# Nanobody replacements against a DUF1376 domain: a worked set

## The target and its site

The target is a DUF1376 domain-containing protein from the bacterium Candidatus Liberibacter solanacearum; "DUF" marks a domain of unknown function. The sequence shown may be only one domain of it.

Target sequence: MVNNRPWYKRYPADFISGVLELTLEQKGAYSIIIDLMYDRGGALPDNDKYIAGVCGCSIRKWRSIRIVLEKANKIFSKEGIFIIIALKKR

The binder is a nanobody, a single antibody domain that reaches its target mainly through three loops, CDR1 to CDR3. Residues are numbered straight along each chain, not by an antibody scheme.

Starting binder sequence: EVQLVESGGGVVQPGGSLRLSCVASRINYKLKIMAWYRQTPGNQRDWLATIFIGAPANYADSVKGRFTVSRDNAKNTVYLQMNSLRPEDTALYYCRDVVNDYWGQGTLVTVSS

The two are predicted to dock like this:
């Protein structure tokens, strides 16, 4: 069963350092998709419509953010999921 | 630890259908985010589909429209429904726990005349 109140450890200094180059909206989307991953059992679907809906933005806006996050090595897509690299601490 | 067990493989004619099942060996281990793969001899495993919690499943282009992944939470079982089977679908089929990286031993599907 899915945990009704999942939680995860975050070190503020590491998170802040890792997102310094992102714009406000890019920081916001990045923070939301991390929370979404944990809330939904540990893997983030590669589904632009689904993620844009959760972030509260257009699909076009999410796609532009996704490109930046991929270039910044924060996420990548593999086998139908987004992998969030910052959580692997590498 | 946890062993995943695939079943439902067999021999079928082209155009036929099969339904594969995936269960965990432990009663208290709940299947969550699961994926299906297949492998032919001498090749890497090919990703086919991933089923999520609360989101639509994702499919590889090669199987969209022919394969459907689903789950039955009461039976703690994930399924792969394969329709319009072709000889090139002949392979060993695996399920995977995506987050914990557990694999089954596979179930053989042979599509031939």
């Amino acid at each position: 069963m899915v945990n009704n109140r999942p939680w995860y450890k975050r070190y503020p200094a590491d998170f802040i350092s890792g997102v310094l180059e992102l714009t406000l909206e890019q920081k916001g989307a990045y923070s939301i998709i991390i929370d979404l991953m944990y809330d939904r059992g540990g893997a983030l679907p590669d589904n632009d419509k689904y993620i844009a809906g959760v972030c509260g933005c257009s699909i076009r806006k999410w796609r532009s953010i996704r490109i930046v996050l991929e270039k910044a090595n924060k996420i990548f897509s593999k086998e139908g999921i987004f992998i969030i690299i910052a959580l692997k601490k590498r | 630890e946890v062993q995943l067990v695939e079943s439902g493989g067999g021999v079928v004619q082209p155009g036929g259908s099969l339904r594969l099942s995936c269960v965990a060996s432990r009663i208290n281990y709940k299947l969550k985010i699961m994926a299906w793969y297949r492998q032919t001899p001498g090749n890497q495993r090919d990703w086919l589909a991933t089923i999520f919690i609360g989101a639509p499943a994702n499919y590889a282009d090669s199987v969209k429209g022919r394969f459907t992944v689903s789950r039955d939470n009461a039976k703690n079982t994930v399924y792969l429904q394969m329709n319009s089977l072709r000889p090139e679908d002949t392979a060993l089929y695996y399920c995977r726990d995506v987050v914990n990286d557990y694999w089954g031993q596979g179930t053989l599907v042979t599509v031939s005349s």

Every pose and every effect on binding here is a computed estimate from modelled structures, and none has been tested in the laboratory.

In the starting model, the binder's Phe52 and Ala55 (CDR2) rest against target Pro45, with Phe52 also reaching Ile81 and Ala55 reaching Tyr50. Binder Ile33 (CDR1) sits on target Gly41 and Ala43, and Val99 (CDR3) on Gly42. The polar centre is target Glu79: binder Arg96 forms a salt bridge with it, framework Tyr37 hydrogen-bonds to it, and framework Trp47 and CDR2 Thr50 hydrogen-bond to its backbone. Binder Asn58 does the same to the backbones of target Asp46 and Gly80.

Each mutant below is compared with the incumbent, the best design so far.

## Phenylalanine in place of Ile33, lysine in place of Thr50, threonine in place of Pro56

Q: Is binding better after phenylalanine replaces Ile33, lysine replaces Thr50 and threonine replaces Pro56, or not?

A: Not. It is predicted to be far worse, and the incumbent stays. Ile33 sits on target Gly41 and Ala43, Thr50 hydrogen-bonds to the Glu79 backbone, and Pro56 only grazes Asn47. The mutant has no reliable modelled pose, so its new contacts can't be read. Two larger side chains at close-fitting positions may be too bulky, but the three replacements aren't separated.

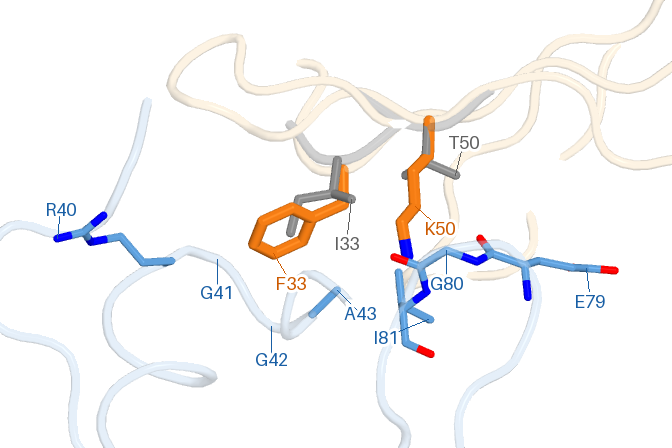
Phenylalanine in place of Ile33 and lysine in place of Thr50, laid onto the earlier design's pose, with the old side chains gray, the new ones orange and target residues Arg40, Gly41, Gly42, Ala43, Glu79, Gly80 and Ile81 blue. Throughout, dashed lines are the polar contacts of just the one model drawn; the text goes by what most predictions agree on, which may be fewer bonds.

## Asparagine in place of Tyr29 and Lys32

Q: Are asparagines in place of both Tyr29 and Lys32 likely to strengthen binding?

A: No, together they probably weaken it, and the incumbent stays. Neither CDR1 residue has a lasting target contact beforehand. Afterwards Asn32 just grazes target Arg40, while the backbone of binder Ile53 gains a hydrogen bond to Arg40. That gain makes the poorer prediction hard to explain from contacts.

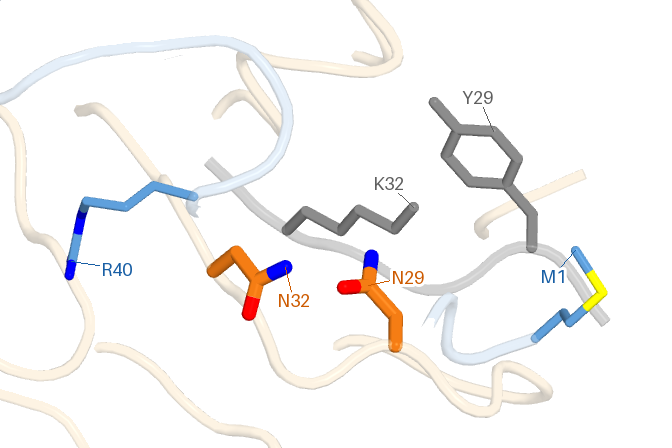
Asparagine in place of Lys32 and of Tyr29, with target residues Met1 and Arg40.

## Asparagine in place of Tyr29

Q: Would asparagine in place of Tyr29 alone be a gain or a loss for binding to the target?

A: A loss, by prediction, so the incumbent stays. Residue 29 touches nothing on the target steadily, before or after. The one recorded change is distant: Val99 in CDR3 no longer rests on target Gly42. Why a CDR1 replacement should go with that is unclear.

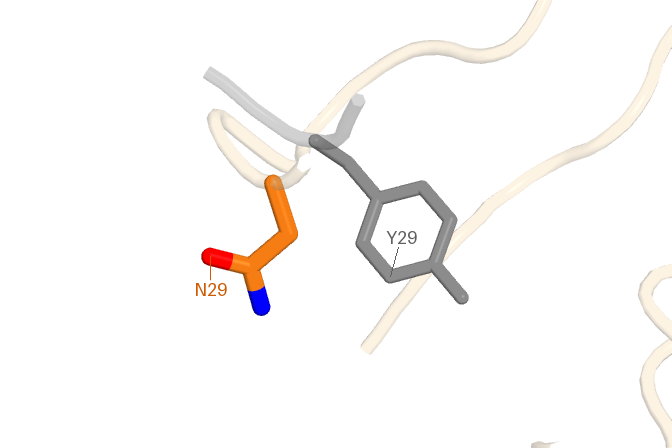
Asparagine in place of Tyr29, with the old binder laid onto the new pose and no target residue close enough to be drawn.

## Leucine in place of Ile53, valine in place of Ala55, proline in place of Ala57

Q: Could leucine in place of Ile53, valine in place of Ala55 and proline in place of Ala57 give the binder a tighter hold on the target?

A: Yes, a tighter hold is predicted, and all three carry forward in the new incumbent. In CDR2, residue 53 goes from grazing target Arg40 to a backbone hydrogen bond with it. Val55 keeps Ala55's contacts with Pro45 and Tyr50 and adds Asn47. Residue 57 has no steady contact either way. Valine's extra bulk probably fills more of the surface, though this mutant alone can't apportion the credit.

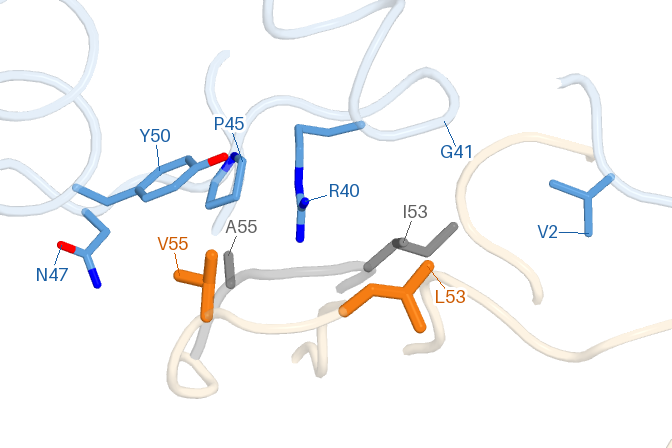
Valine in place of Ala55 and leucine in place of Ile53, with target residues Val2, Arg40, Gly41, Pro45, Asn47 and Tyr50.

## Arginine in place of Ile33, serine in place of Asn58, alanine in place of Val98

Q: Is binding better after arginine replaces Ile33, serine replaces Asn58 and alanine replaces Val98, or not?

A: Not. It is predicted to be far worse, and the incumbent stays. Arg33 still lies on target Ala43, and Ser58 keeps its hydrogen bonds to the Asp46 and Gly80 backbones. Ala98 loses Val98's faint touch on Ala43 and Ile81. Nearby CDR2 contacts rearrange, with some gained. A charged side chain against nonpolar Ala43 is a plausible problem, but the trio leaves the cause open.

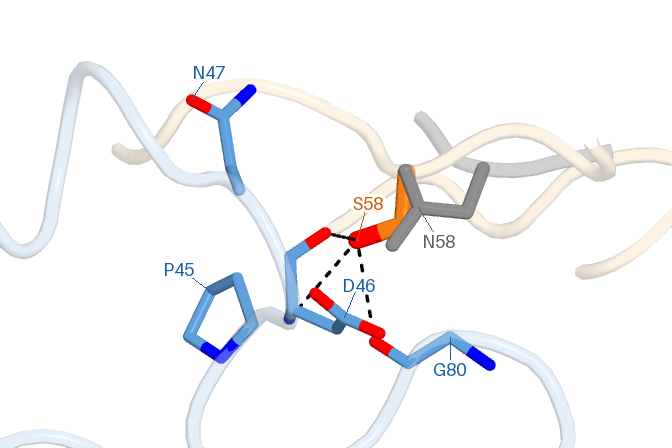
Serine in place of Asn58, with target residues Pro45, Asp46, Asn47 and Gly80.

## Leucine in place of Ile33, histidine in place of Arg96, glutamine in place of Val99

Q: Are leucine in place of Ile33, histidine in place of Arg96 and glutamine in place of Val99 likely to strengthen binding?

A: No, they probably weaken it a great deal, and the incumbent stays. Before, Ile33 covers target Ala43, Arg96 holds its salt bridge with Glu79, and Val99 rests on Gly42. The mutant can't be placed with confidence. Histidine carries a positive charge less dependably than arginine, which may cost the salt bridge, but no single replacement can be blamed.

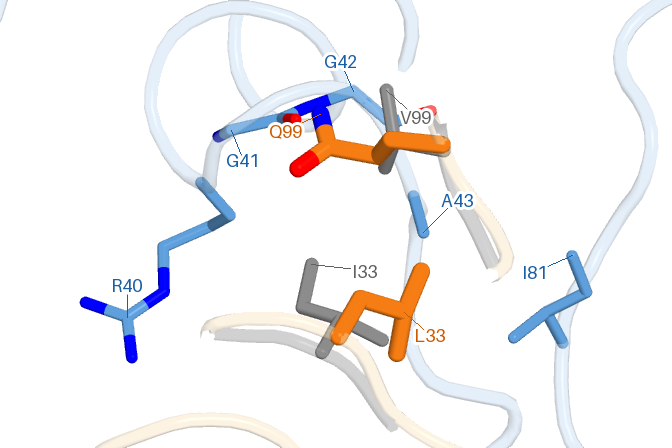
Leucine in place of Ile33 and glutamine in place of Val99, laid onto the earlier design's pose, with target residues Arg40, Gly41, Gly42, Ala43 and Ile81.

## Asparagine in place of Lys32

Q: Would asparagine in place of Lys32 alone be a gain or a loss for binding to the target?

A: A gain, by prediction, and Asn32 joins the incumbent. Lys32 merely grazes target Met1, whereas Asn32 hydrogen-bonds to the backbone of Arg40. The replacement also takes a positive charge away from positively charged Arg40, which probably helps. In the earlier pairing with Asn29, on the starting design, Asn32 made no such hydrogen bond.

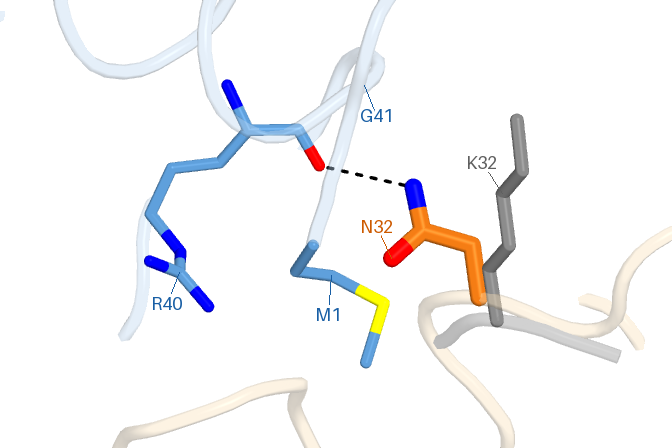
Asparagine in place of Lys32, with target residues Met1, Arg40 and Gly41.

## Aspartate in place of Thr50

Q: Could aspartate in place of Thr50 give the binder a tighter hold on the target?

A: No, a far looser hold is predicted, and the incumbent stays. Thr50 hydrogen-bonds to the backbone of target Glu79; with Asp50 the model finds no dependable pose. Aspartate brings a negative charge close to negatively charged Glu79, so repulsion is a likely reason. This replacement stands alone, so the loss belongs to position 50.

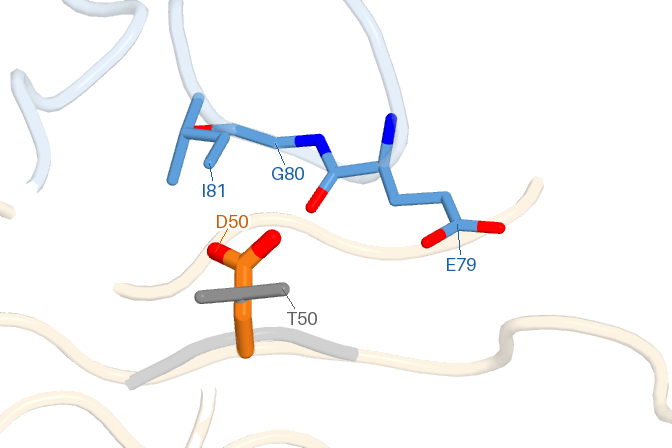
Aspartate in place of Thr50, laid onto the earlier design's pose, with target residues Glu79, Gly80 and Ile81.

## Glycine in place of Asn28, valine in place of Ile33

Q: Is binding better after glycine replaces Asn28 and valine replaces Ile33, or not?

A: Better, yes, by prediction, and both replacements enter the incumbent. The contacts don't show why: residue 28 has no steady target contact before or after, and Val33 rests on target Ala43 just as Ile33 did. Which of the two matters is unresolved.

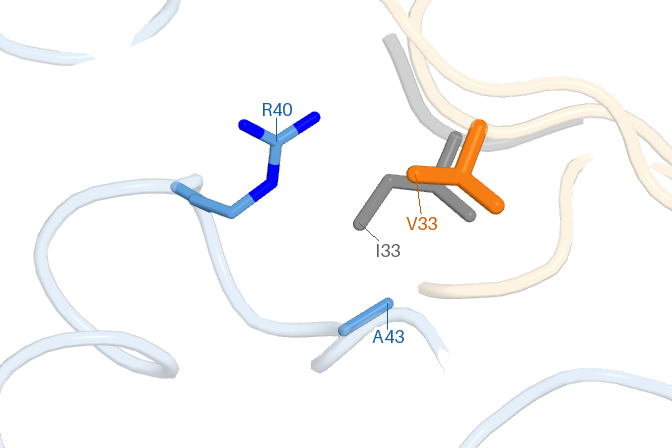
Valine in place of Ile33, with target residues Arg40 and Ala43.

## Asparagine in place of Tyr29, in the newer incumbent

Q: Is asparagine in place of Tyr29 likely to strengthen binding now?

A: No, it is probably neutral, and the incumbent stays with Tyr29. Neither side chain holds a steady target contact. The same replacement was predicted to be harmful in the starting design, so its effect seems to depend on the surrounding sequence.

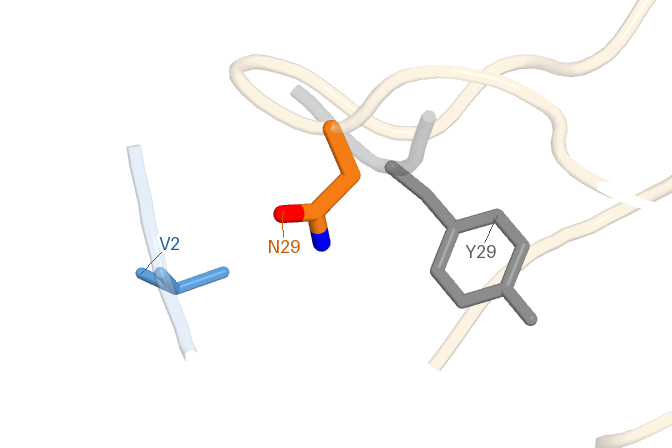
Asparagine in place of Tyr29, with target residue Val2.

## Arginine in place of Lys30

Q: Would arginine in place of Lys30 be a gain or a loss for binding to the target?

A: Neither one, by prediction; the incumbent keeps Lys30. Lysine has no steady contact here, while Arg30 lies against target Met1. Both side chains are long and positively charged, and the added contact appears to be worth little.

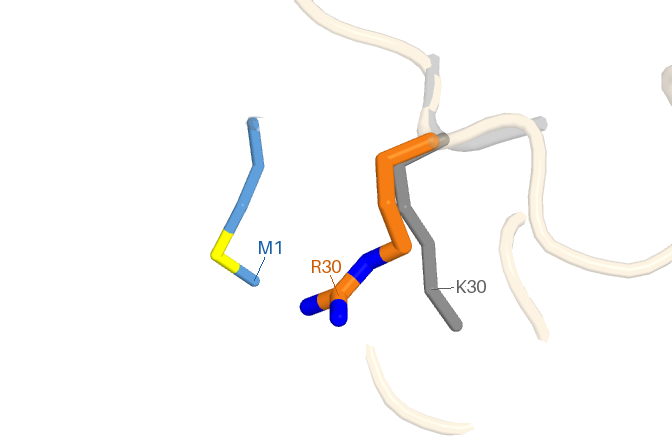
Arginine in place of Lys30, with target residue Met1.

## Isoleucine in place of Val33, leucine in place of Thr50

Q: Could isoleucine in place of Val33 and leucine in place of Thr50 give the binder a tighter hold on the target?

A: No, a far looser hold is predicted, and the incumbent stays. Val33 rests on target Ala43 and Thr50 hydrogen-bonds to the Glu79 backbone, but the mutant has no trustworthy pose. Leucine's side chain can't form that hydrogen bond, a likely part of the loss. Ile33 was tolerated in earlier incumbents, though the pair isn't separated here.

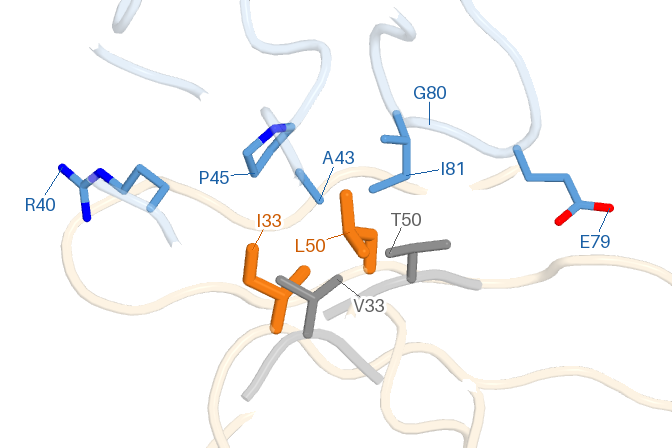
Leucine in place of Thr50 and isoleucine in place of Val33, with target residues Arg40, Ala43, Pro45, Glu79, Gly80 and Ile81.

## Glycine in place of Val55

Q: Is binding better after glycine replaces Val55, or not?

A: Not. It is predicted to be far worse, and the incumbent stays. Val55 rests on target Pro45, Asn47 and Tyr50; Gly55, with no side chain to fill the space, only grazes Arg40, Pro45 and Tyr50. Asn32 switches its hydrogen bond from the Arg40 backbone to that of Gly41, and Trp47 loses its bond to the Glu79 backbone. New contacts by Thr50 and Phe52 don't make up for this.

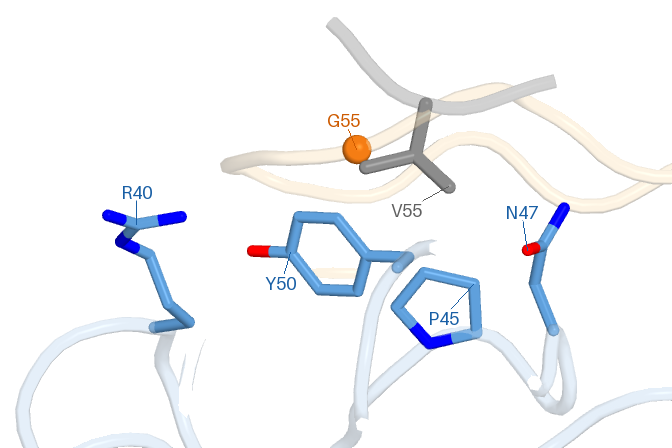
Glycine in place of Val55, with target residues Arg40, Pro45, Asn47 and Tyr50.

## Tyrosine in place of Thr50

Q: Is tyrosine in place of Thr50 likely to strengthen binding?

A: No, it probably weakens it severely, and the incumbent stays. Tyr50 itself gains contacts: it keeps the hydrogen bond to the target Glu79 backbone, adds one to the Glu79 side chain, and leans on Ile81. But the whole pose shifts, and the hydrogen bonds from Asn32 to the Arg40 backbone and from Trp47 to the Glu79 backbone disappear. Tyrosine is probably too large for this spot.

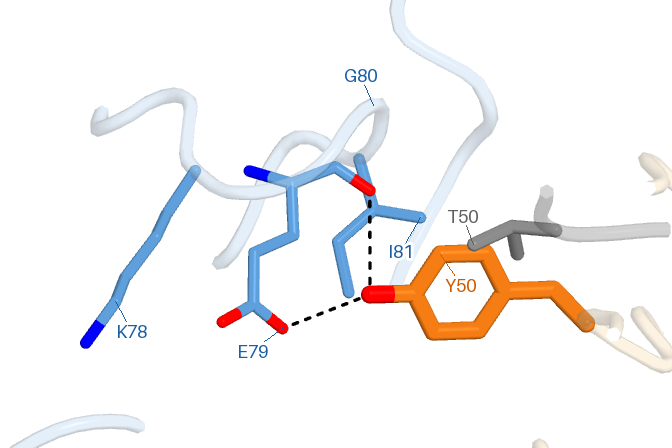
Tyrosine in place of Thr50, with target residues Lys78, Glu79, Gly80 and Ile81.

## Tyrosine in place of Phe52

Q: Would tyrosine in place of Phe52 be a gain or a loss for binding to the target?

A: Neither one, by prediction, and the incumbent keeps Phe52. Both aromatic rings rest on target Pro45. Tyr52 gives up Ile81 but gains Gly80, including a hydrogen bond to its backbone. Meanwhile Asn58 loses its own hydrogen bond to that backbone, so the exchange probably evens out.

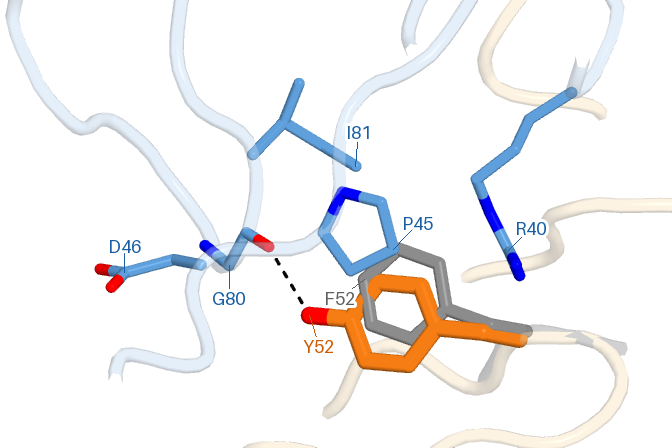
Tyrosine in place of Phe52, with target residues Arg40, Pro45, Asp46, Gly80 and Ile81.

## Asparagine in place of Tyr29, arginine in place of Lys30

Q: Could asparagine in place of Tyr29 and arginine in place of Lys30 together give the binder a tighter hold on the target?

A: No, the hold is predicted to stay similar, and the incumbent is unchanged. Neither new side chain makes a steady target contact. Thr50 and Val98 each pick up a contact with target Ile81, without visible benefit. The result matches the two single mutants in this background.

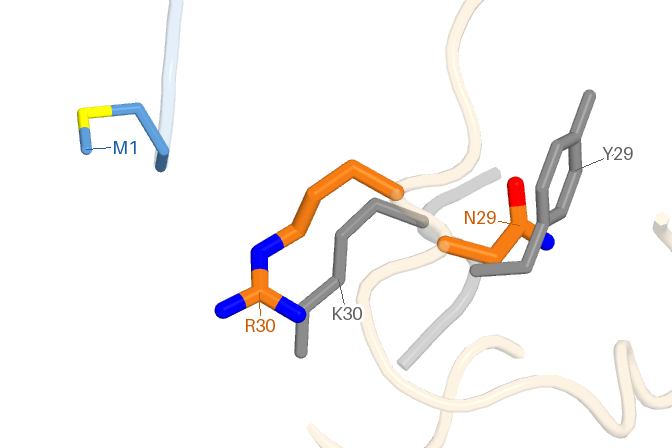
Arginine in place of Lys30 and asparagine in place of Tyr29, with target residue Met1.

## Alanine in place of Val55

Q: Is binding better after alanine replaces Val55, or not?

A: Not. It is predicted to be far worse, and the incumbent stays. Ala55 still touches target Pro45 and Tyr50 but loses Asn47. Both hydrogen bonds to Arg40, from the Asn32 side chain and the Leu53 backbone, vanish too. Alanine is probably too small here, which supports valine as a real contributor to the earlier CDR2 gain.

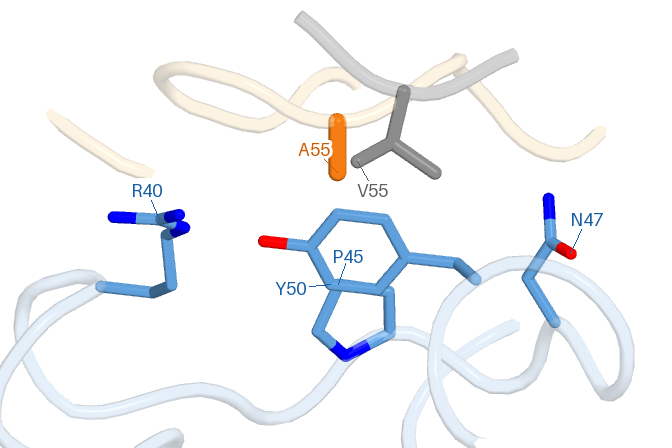
Alanine in place of Val55, with target residues Arg40, Pro45, Asn47 and Tyr50.

## The final design

The last incumbent is the overall best, and is predicted to bind far better than the start. It carries Gly28, Asn32, Val33, Leu53, Val55 and Pro57.

Final binder sequence: EVQLVESGGGVVQPGGSLRLSCVASRIGYKLNVMAWYRQTPGNQRDWLATIFLGVPPNYADSVKGRFTVSRDNAKNTVYLQMNSLRPEDTALYYCRDVVNDYWGQGTLVTVSS

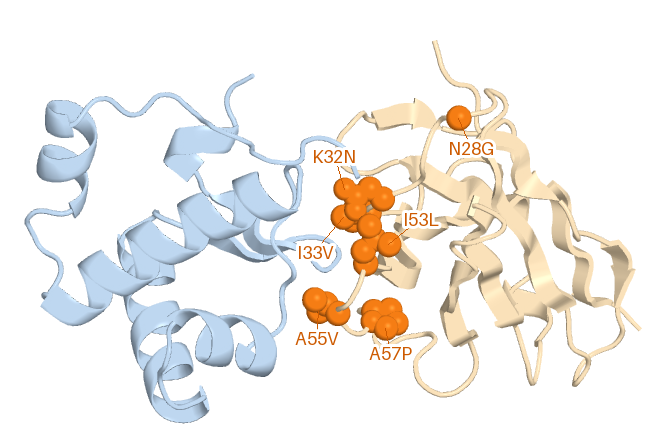
The whole final complex, with the target pale blue, the binder pale orange and the side chains that differ from the start shown as orange spheres.

## What this target wants from a binder

The predictions favor a compact, mostly nonpolar CDR2 surface over target Pro45, Asn47 and Tyr50, beside a polar cluster around Glu79. Position 55 wants valine: alanine and glycine are each predicted to be far worse on their own. Position 52 wants an aromatic ring, and phenylalanine and tyrosine serve about equally.

Position 50 wants threonine, small and able to hydrogen-bond to the Glu79 backbone. Aspartate and tyrosine fail there alone, and lysine and leucine fail in combinations. Avoid bulk or negative charge at this position, and don't judge a replacement by its own new contacts if the pose moves.

Position 32 favors asparagine, which reaches the Arg40 backbone, though its benefit depends on the rest of the design. Position 33 seems to suit a small, branched nonpolar residue against Ala43; the evidence comes only from combinations. Positions 29 and 30 offer little to gain.

Arg96 opposite Glu79, Val99 on Gly42 and Asn58 near Asp46 and Gly80 are sensible to keep, but they were changed only alongside other residues. Tyr37 and Trp47, which also hold Glu79, were never changed, so their importance is inferred from contacts alone.